The surface this binder covers is mostly greasy: helices near the start of the target offer phenylalanine, leucine, valine and tyrosine side chains. At one edge lies a strand with exposed backbone, and at another the chain's tail, which carries acidic residues and cysteines. The target is the Ubiquitin-like protease family profile domain-containing protein from Acanthomorphata, and the binder is a 63-residue minibinder. All structures and binding outcomes here are computed from predicted interfaces; none has been measured.

Target sequence: MISSVLDFLESFYVKYGSFIPLSESDVLEHLKKKGNSDLSNRSVREMTRYRAGLASAPIAGFMVMYNKHTLSLEDLGTLEEQNWLNDQIINMYGELIMEATEHKVHFFNSFFHKQLVAKGYDGVKRWTKKVDLFSKWLLLIPIHLEIHWSLVTVTMATKTISYYDSQGIHNSVCYQNIMKYLQSEAREKKQTAFQKGWKITIIKGIPQQKNDSDCGVFVLEYCRRLSVKQPLLFSQEDMPHIRKRIYKELCDCCLND

Starting binder sequence: MSGLVDQGKLTKEERRMLNRIRYANFILIIALKEGASEEKIEKLFEEAKEMLEEFEEDVERRQ

Predicted complex (target, then binder):
Amino acid sequence: MISSVLDFLESFYVKYGSFIPLSESDVLEHLKKKGNSDLSNRSVREMTRYRAGLASAPIAGFMVMYNKHTLSLEDLGTLEEQNWLNDQIINMYGELIMEATEHKVHFFNSFFHKQLVAKGYDGVKRWTKKVDLFSKWLLLIPIHLEIHWSLVTVTMATKTISYYDSQGIHNSVCYQNIMKYLQSEAREKKQTAFQKGWKITIIKGIPQQKNDSDCGVFVLEYCRRLSVKQPLLFSQEDMPHIRKRIYKELCDCCLND
Amino acid sequence: MSGLVDQGKLTKEERRMLNRIRYANFILIIALKEGASEEKIEKLFEEAKEMLEEFEEDVERRQ
Repeated sequence: MISSVLDFLESFYVKYGSFIPLSESDVLEHLKKKGNSDLSNRSVREMTRYRAGLASAPIAGFMVMYNKHTLSLEDLGTLEEQNWLNDQIINMYGELIMEATEHKVHFFNSFFHKQLVAKGYDGVKRWTKKVDLFSKWLLLIPIHLEIHWSLVTVTMATKTISYYDSQGIHNSVCYQNIMKYLQSEAREKKQTAFQKGWKITIIKGIPQQKNDSDCGVFVLEYCRRLSVKQPLLFSQEDMPHIRKRIYKELCDCCLND
Repeated sequence: MSGLVDQGKLTKEERRMLNRIRYANFILIIALKEGASEEKIEKLFEEAKEMLEEFEEDVERRQ
């Protein structure tokens, strides 16, 4: 019986990937819903023992796959507190946002701006060859410069390019590069209405990070709330909860409602 | 990886059900580690197995 259970669990995780909770409170809440009364200190101690064993278990190599994006436990580990998000997390979360908006919002690959800077329009024009960017109501363009993440957005109805930075850093080159890209794309796609008339706005009064490591999390939360037209009503104090929510959403391959 | 399911090919409802199965399997792992009775382990195992079998049948039928 025990060997059959272990074989079942291993085969499941190889096929579907694993779910690793970020907090003991999430696990205790789940156990209460399963009708386990009195889940007091005993359940917490056994969760702690389980987590210690998990670090050496074979499931450390299991992955989650969604739309050809693959996340390892190492990638998911960048969502632990004080860790810097990596490109895999940023890009898969962007895919979830695009799916949730029925692709009426476009999320650019995290390397797009770096490639645009290095190779110009010709170096990136194939990246959006099959995407009608001018039919989207919102474009989300994550900017990764060295270790810092920021965000450029494009609102099509108003032709407005907006810049969001959780440290208050101003980098005019990034949104100017995006304006030039949009003008080139409009010419390439023969979209005369979008070849000029772009406006640039530096967004002020938005949530600011108070540490070094949360910039990627701020960018994803800006993207998430903007994609559903919700106000940016969050702060640094919300970052532990937001990291856990993003972790769960990636493991589920589905955004929370 | 040739065996790993691309969850983008599942519906949102199927992904939610898969998450419920993950929770059931996580509870089963905890019960194994805490040394729960054979009866409790067997019950949790049969529940998780039934959920997965129903899930896989539903996905196969949709395709």

The binder's opening loop runs along the target's strand edge, where Val5 and Gln7 pair backbone to backbone with target Lys15 and Met65. Its first helix crosses the greasy helices and reaches the acidic tail, and its second helix covers target Met1, Val5 and Phe8. The starting design is the first parent sequence. Each trial is compared with the current parent, which is replaced only when a trial is predicted to bind better.

The first trial combines p.Leu4Ile in the loop with p.Asn25Ala in helix 1. The modelled interaction stays about as strong, so the parent sequence is kept. Leu4 touches target Tyr16, Met63 and Met65, while Ile4 keeps only Met63. Residue 25 shifts from target Leu9 to Phe12. Leucine and isoleucine are similar in size and greasiness, which may be why so little changes.

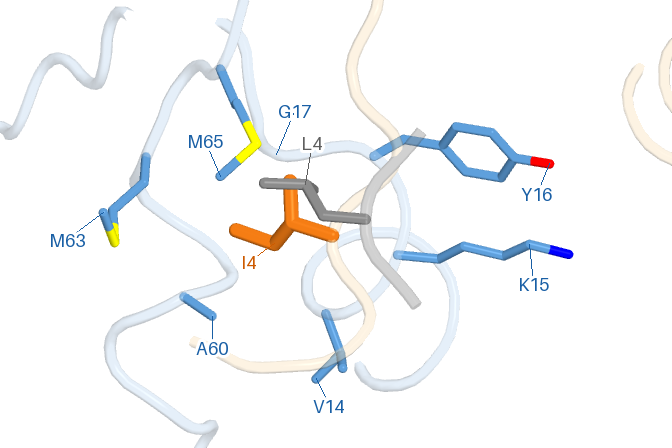
Binder swap p.Leu4Ile, with the old side chain in gray, the new one in orange and target residues, including Tyr16, Met63 and Met65, in blue. Only one of the repeated predictions is pictured each time, with dashes for its possible hydrogen bonds; the description keeps to bonds found in a majority of the models.

The next trial carries p.Leu4Ile again, now with p.Asp6Asn in the loop and p.Asn19Ala in helix 1. It is predicted to bind far better and becomes the parent sequence. Asp6 bonds through its side chain to the backbone of target Asn67 and Lys68; Asn6 keeps the Asn67 bond and also packs against that residue. Ala19 still rests on target Asp252, as Asn19 did. These modest shifts do not explain so large a gain, and the three swaps are not separated, though p.Leu4Ile made little difference in its earlier pairing.

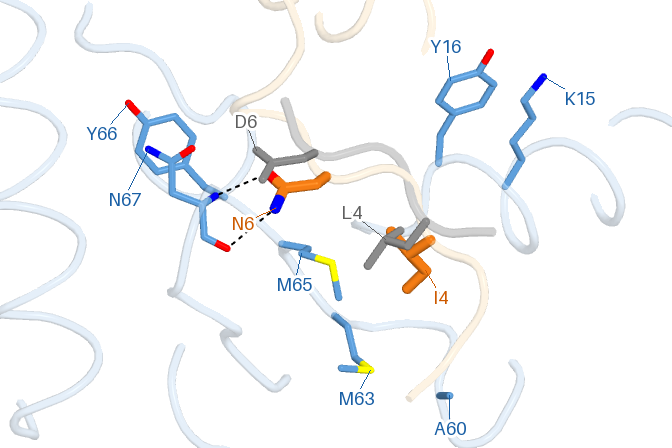
Binder swaps p.Leu4Ile and p.Asp6Asn beside target Met63, Met65, Tyr66 and Asn67.

Helix 2 is the subject of the following trial, with p.Lys40Ile and p.Phe55Met. Together they are expected to hurt badly, and the parent sequence stays. Lys40 sits by target Asn36, and Phe55 lies against target Tyr16. The variant has no reliably modelled docking, so its new contacts cannot be read. Losing the aromatic ring beside Tyr16 may contribute, but the trial cannot assign blame.

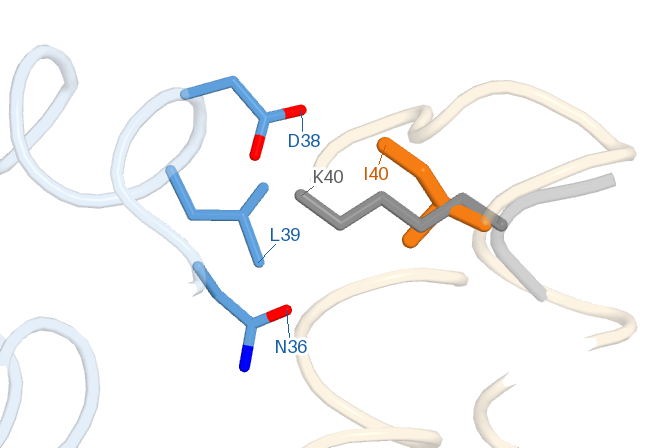
Binder swap p.Lys40Ile, laid onto the earlier design's pose, near target Asn36, Asp38 and Leu39.

Then come p.Arg16Ile in helix 1 and p.Glu38His at the start of helix 2. The modelled interaction gets much weaker, and the parent sequence is unchanged. Arg16 forms a salt bridge with target Asp257 and packs on Cys254; Ile16 retains only Cys254. His38 still meets target Met1, as Glu38 did. A likely factor is that isoleucine has no charge to offer Asp257.

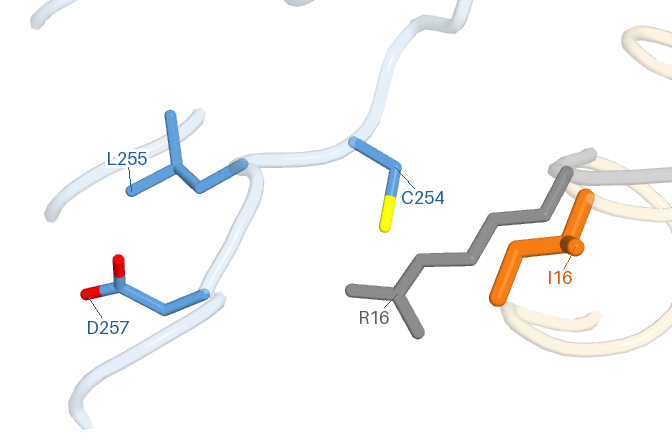
Binder swap p.Arg16Ile near target Cys254, Leu255 and Asp257.

Another helix 2 trial pairs p.Glu38Lys with p.Lys40Phe. Predicted binding is about level with the parent sequence, which remains in place. Lys38 stays on target Met1, and residue 40 moves from target Asn36 to Leu39. Both positions keep a target contact despite the change in chemistry, which may be why the pair is tolerated.

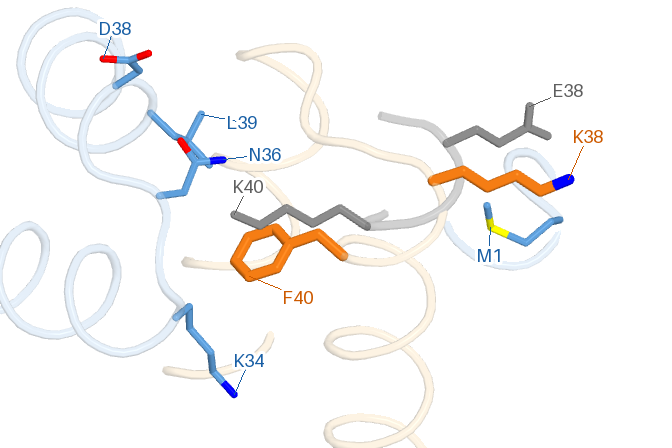
Binder swaps p.Glu38Lys and p.Lys40Phe near target Met1, Asn36 and Leu39.

In the middle of helix 1, p.Ile27Tyr is combined with p.Ile29Leu. This trial is predicted to bind better, and it becomes the new parent sequence. Ile27 packs on target Leu31, whereas Tyr27 meets His30. Leu29 keeps target Leu9 but gives up Tyr13. The tyrosine ring may suit the aromatic His30, though the two swaps are not tested apart.

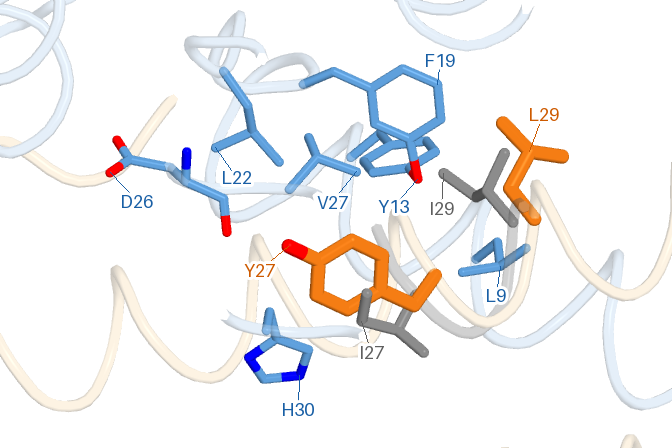
Binder swaps p.Ile27Tyr and p.Ile29Leu near target Leu9, Tyr13 and His30.

The next trial makes three swaps: p.Phe26Leu and p.Leu28Lys in helix 1, and p.Ala48Gly in helix 2. It is expected to hurt severely, so the parent sequence is retained. Phe26 makes only slight contact with target Val27, Leu28 nestles against Val5 and Leu9, and Ala48 rests on Phe8. No trustworthy docked arrangement emerges for the variant. Placing lysine's charge among greasy side chains is one plausible cause.

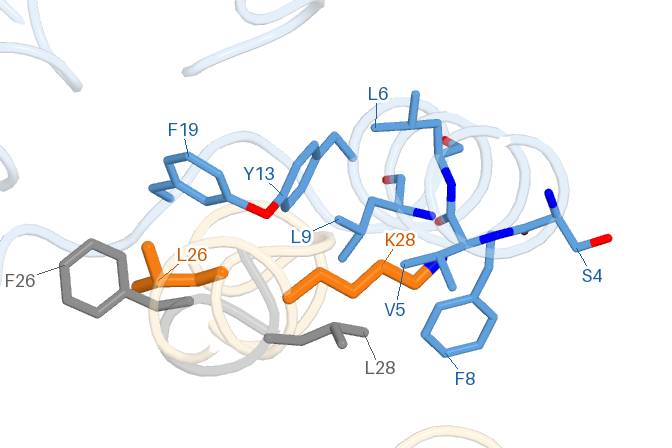
Binder swaps p.Phe26Leu and p.Leu28Lys, laid onto the earlier design's pose, near target Val5, Leu9 and Phe19.

Three helix 1 swaps follow: p.Lys12Arg, p.Leu32Val and p.Glu34Met. The modelled interaction is essentially unchanged, and the parent sequence holds. Lys12 packs on target Glu99; Arg12 bonds through its side chain to that residue's backbone and packs on Cys254. Val32 settles on target Ile2, where Leu32 had only loose contacts. Met34 adds Arg42 and Met47 to the Tyr50 contact of Glu34. The contacts do not show why these additions bring no predicted gain.

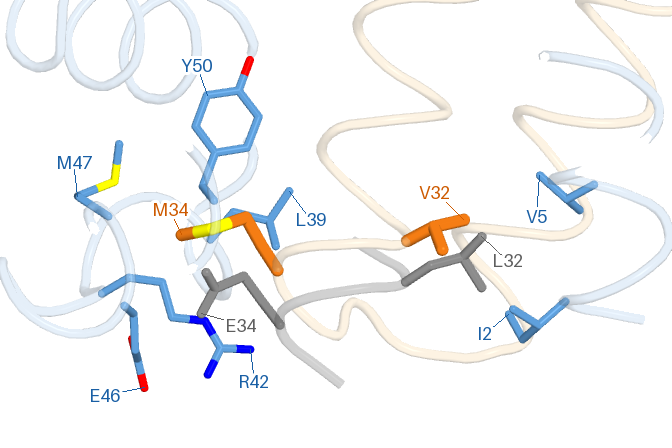
Binder swaps p.Leu32Val and p.Glu34Met near target Ile2, Arg42, Met47 and Tyr50.

Position 28 returns with p.Leu28Pro, alongside p.Lys40Glu in helix 2. Binding is predicted to be far worse, and the parent sequence stays. Pro28 grazes target Val5 and loses Leu9, while Ala48 loses its contact with Phe8. Residue 40 touches the target only lightly before and after. Proline tends to disrupt helices, a likely problem in the middle of one.

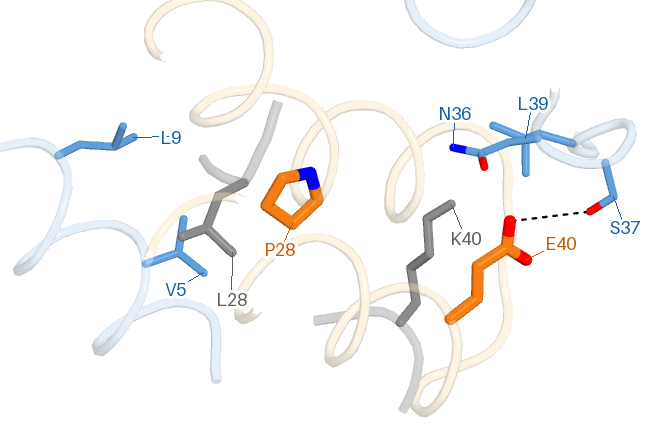
Binder swaps p.Leu28Pro and p.Lys40Glu near target Val5, Leu9 and Asn36.

Next, p.Tyr23Arg joins a second appearance of p.Leu32Val, both in helix 1. The pair is expected to help, and it replaces the parent sequence. Tyr23 packs on target Lys248. Arg23 instead forms a salt bridge with target Asp252 and packs on Phe19, despite sitting near the like-charged Lys248. Val32 again settles on target Ile2. The new salt bridge is a reasonable explanation, especially as p.Leu32Val brought no predicted gain in its earlier company, but the pair is not separated.

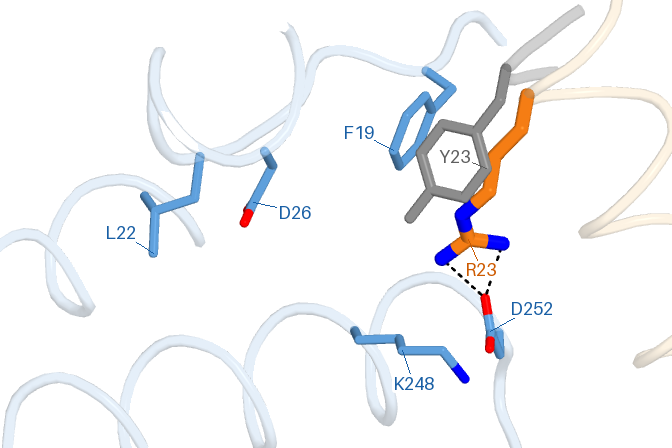
Binder swap p.Tyr23Arg near target Phe19, Lys248 and Asp252.

A loop swap, p.Gly3Asp, is then tested with p.Lys12Ser in helix 1. The modelled interaction weakens greatly, leaving the parent sequence as it was. Lys12 packs on target Glu99 and Cys254, but Ser12 only grazes Cys254. Residue 3 has faint contact with target Lys15 in both versions. Serine is shorter than lysine and uncharged, so it may leave acidic Glu99 without a partner.

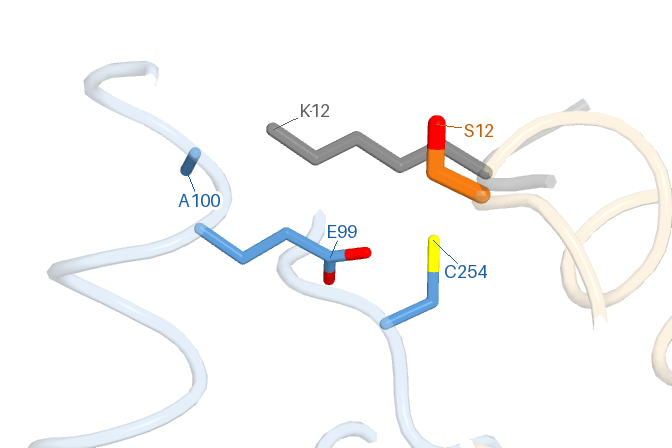
Binder swap p.Lys12Ser near target Glu99, Ala100 and Cys254.

The trial after that joins p.Gly8Arg in the loop to p.Leu29Asn in helix 1. It is predicted to bind far worse, and the parent sequence survives. Asn29 still lies against target Leu9, as Leu29 did, while Arg8 packs on Asn67. Nearby, Val5 loses target Lys15 and Asn6 loses Met65. A polar side chain against leucine is a poor match, but the disturbed loop could matter too.

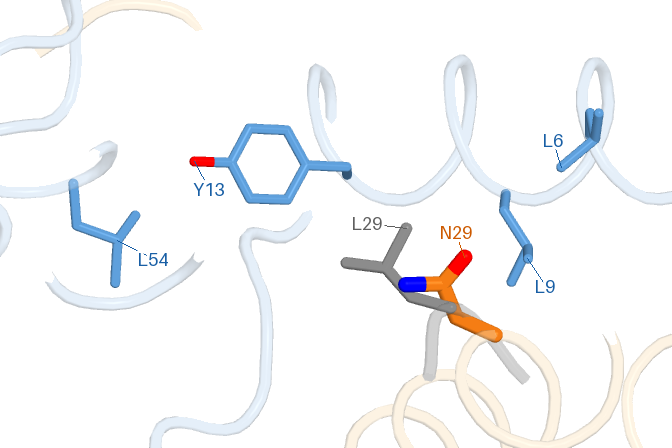
Binder swap p.Leu29Asn near target Leu6, Leu9 and Tyr13.

Loop and helix 2 change together in p.Asn6Thr and p.Phe45Ile. The pair is expected to hurt badly, and the parent sequence is kept. Asn6 packs on target Met65 and bonds to the backbone of Asn67; Thr6 has no lasting contact. Ile45 keeps target Val5 and Phe8 but loses Ser4. Gln7 also loses its backbone pairing with Met65. Threonine's shorter side chain may fail to hold the strand edge, though the smaller Ile45 may share the cost.

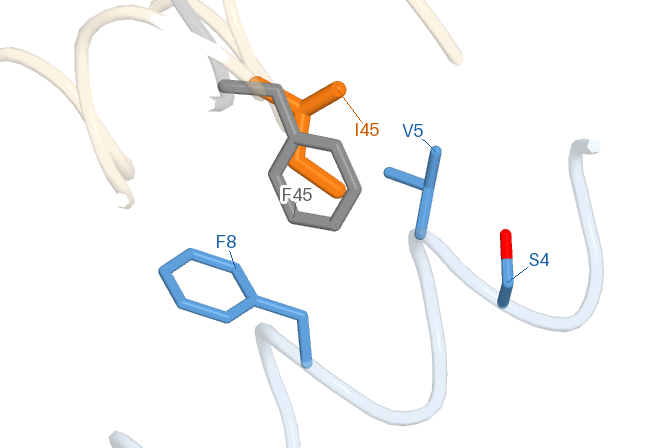
Binder swap p.Phe45Ile near target Ser4, Val5 and Phe8.

Two earlier swaps are reversed in p.Asn6Asp and p.Arg23Tyr. Predicted binding is worse, and the parent sequence remains. Asp6 regains its side-chain bonds to the backbone of target Asn67 and Lys68, so a count of loop contacts would not foretell the loss. Tyr23 leaves Asp252 for target Leu22 and His30. Giving up the Arg23 salt bridge is a plausible reason, but either reversal could contribute.

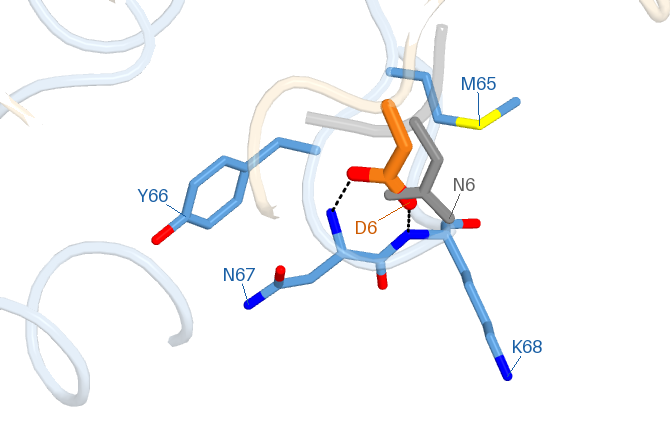
Binder swap p.Asn6Asp near target Met65, Tyr66, Asn67 and Lys68.

Three charged helix 1 residues change in p.Arg15Lys, p.Arg16Glu and p.Lys33Arg. The modelled interaction gets far weaker, and the parent sequence stands. Lys15 keeps the salt bridge with target Glu99 but loses Cys253. Glu16 loses the salt bridge with Asp257 and barely meets Cys254. Arg33 leaves Tyr50 for faint contacts elsewhere. Negative Glu16 is a poor match for negative Asp257, probably a major part of the loss.

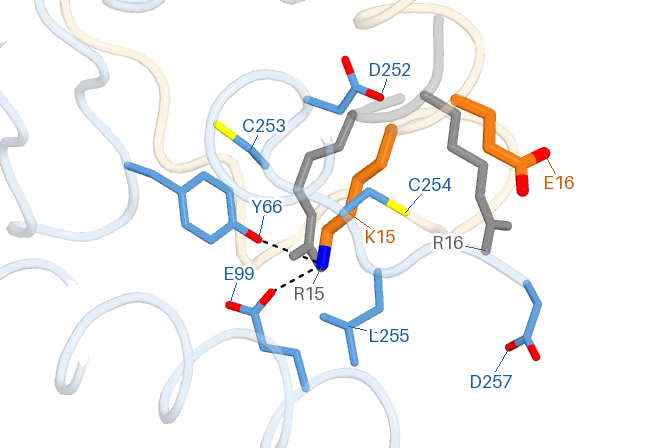
Binder swaps p.Arg15Lys and p.Arg16Glu near target Glu99, Cys253, Cys254 and Asp257.

The last trial unites p.Arg16Lys and p.Tyr27Leu, both in helix 1. It is predicted to bind worse, and the parent sequence is not replaced. Lys16 keeps a positive charge yet loses the salt bridge with target Asp257 and most of its contact with Cys254. Leu27 still packs on target His30 and adds Leu22, but has no aromatic ring. Either loss could weaken the modelled interface.

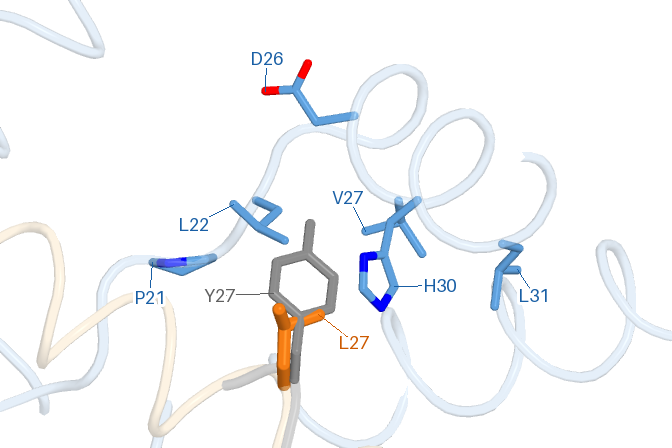
Binder swap p.Tyr27Leu near target Leu22, His30 and Leu31.

The best design by prediction is therefore the parent sequence set by p.Tyr23Arg and p.Leu32Val, which also carries p.Leu4Ile, p.Asp6Asn, p.Asn19Ala, p.Ile27Tyr and p.Ile29Leu. It is predicted to bind far better than the starting design.

Final binder sequence: MSGIVNQGKLTKEERRMLARIRRANFYLLIAVKEGASEEKIEKLFEEAKEMLEEFEEDVERRQ

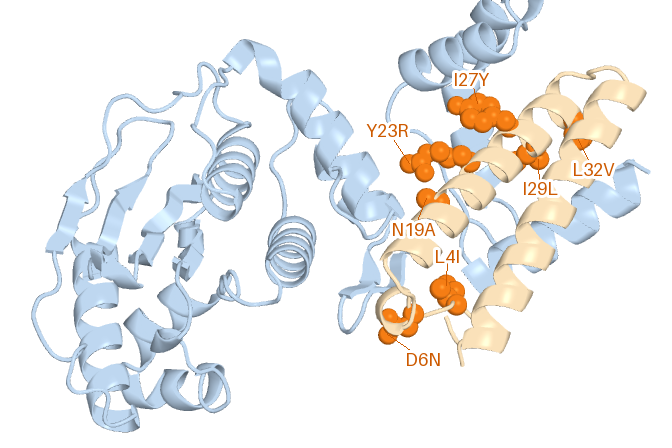
The whole final complex, with the target in pale blue, the binder in pale orange and the side chains that differ from the start as orange spheres.

For this target, the predictions favor a greasy core flanked by well-placed positive charges. Binder positions 28 and 29 face target Val5 and Leu9 and appear to need leucine-like side chains; lysine or proline at 28, and asparagine at 29, appear only in trials with large predicted losses. From helix 2, Phe45, Ala48 and Leu52 cover target Phe8, and Phe55 covers Tyr16. Large aromatics look prudent at 45 and 55, though neither was tested alone.

Toward the acidic tail, the predictions favor arginine at 16 for target Asp257: isoleucine, glutamate and lysine all accompany losses. Arginine at 23 suits Asp252, and a long, positive side chain at 12 suits the region around Glu99. Tyrosine at 27 seems to fit beside His30. In the loop, asparagine at 6 is favored over threonine and, less certainly, aspartate. Positions 4, 32 and 38 tolerate some change, while the evidence at 40 is mixed. The patterns to avoid are charge or a helix breaker in the greasy core, and lost or reversed positive charge beside the acidic tail. Because most swaps were tested together, these remain predicted preferences, not proven rules.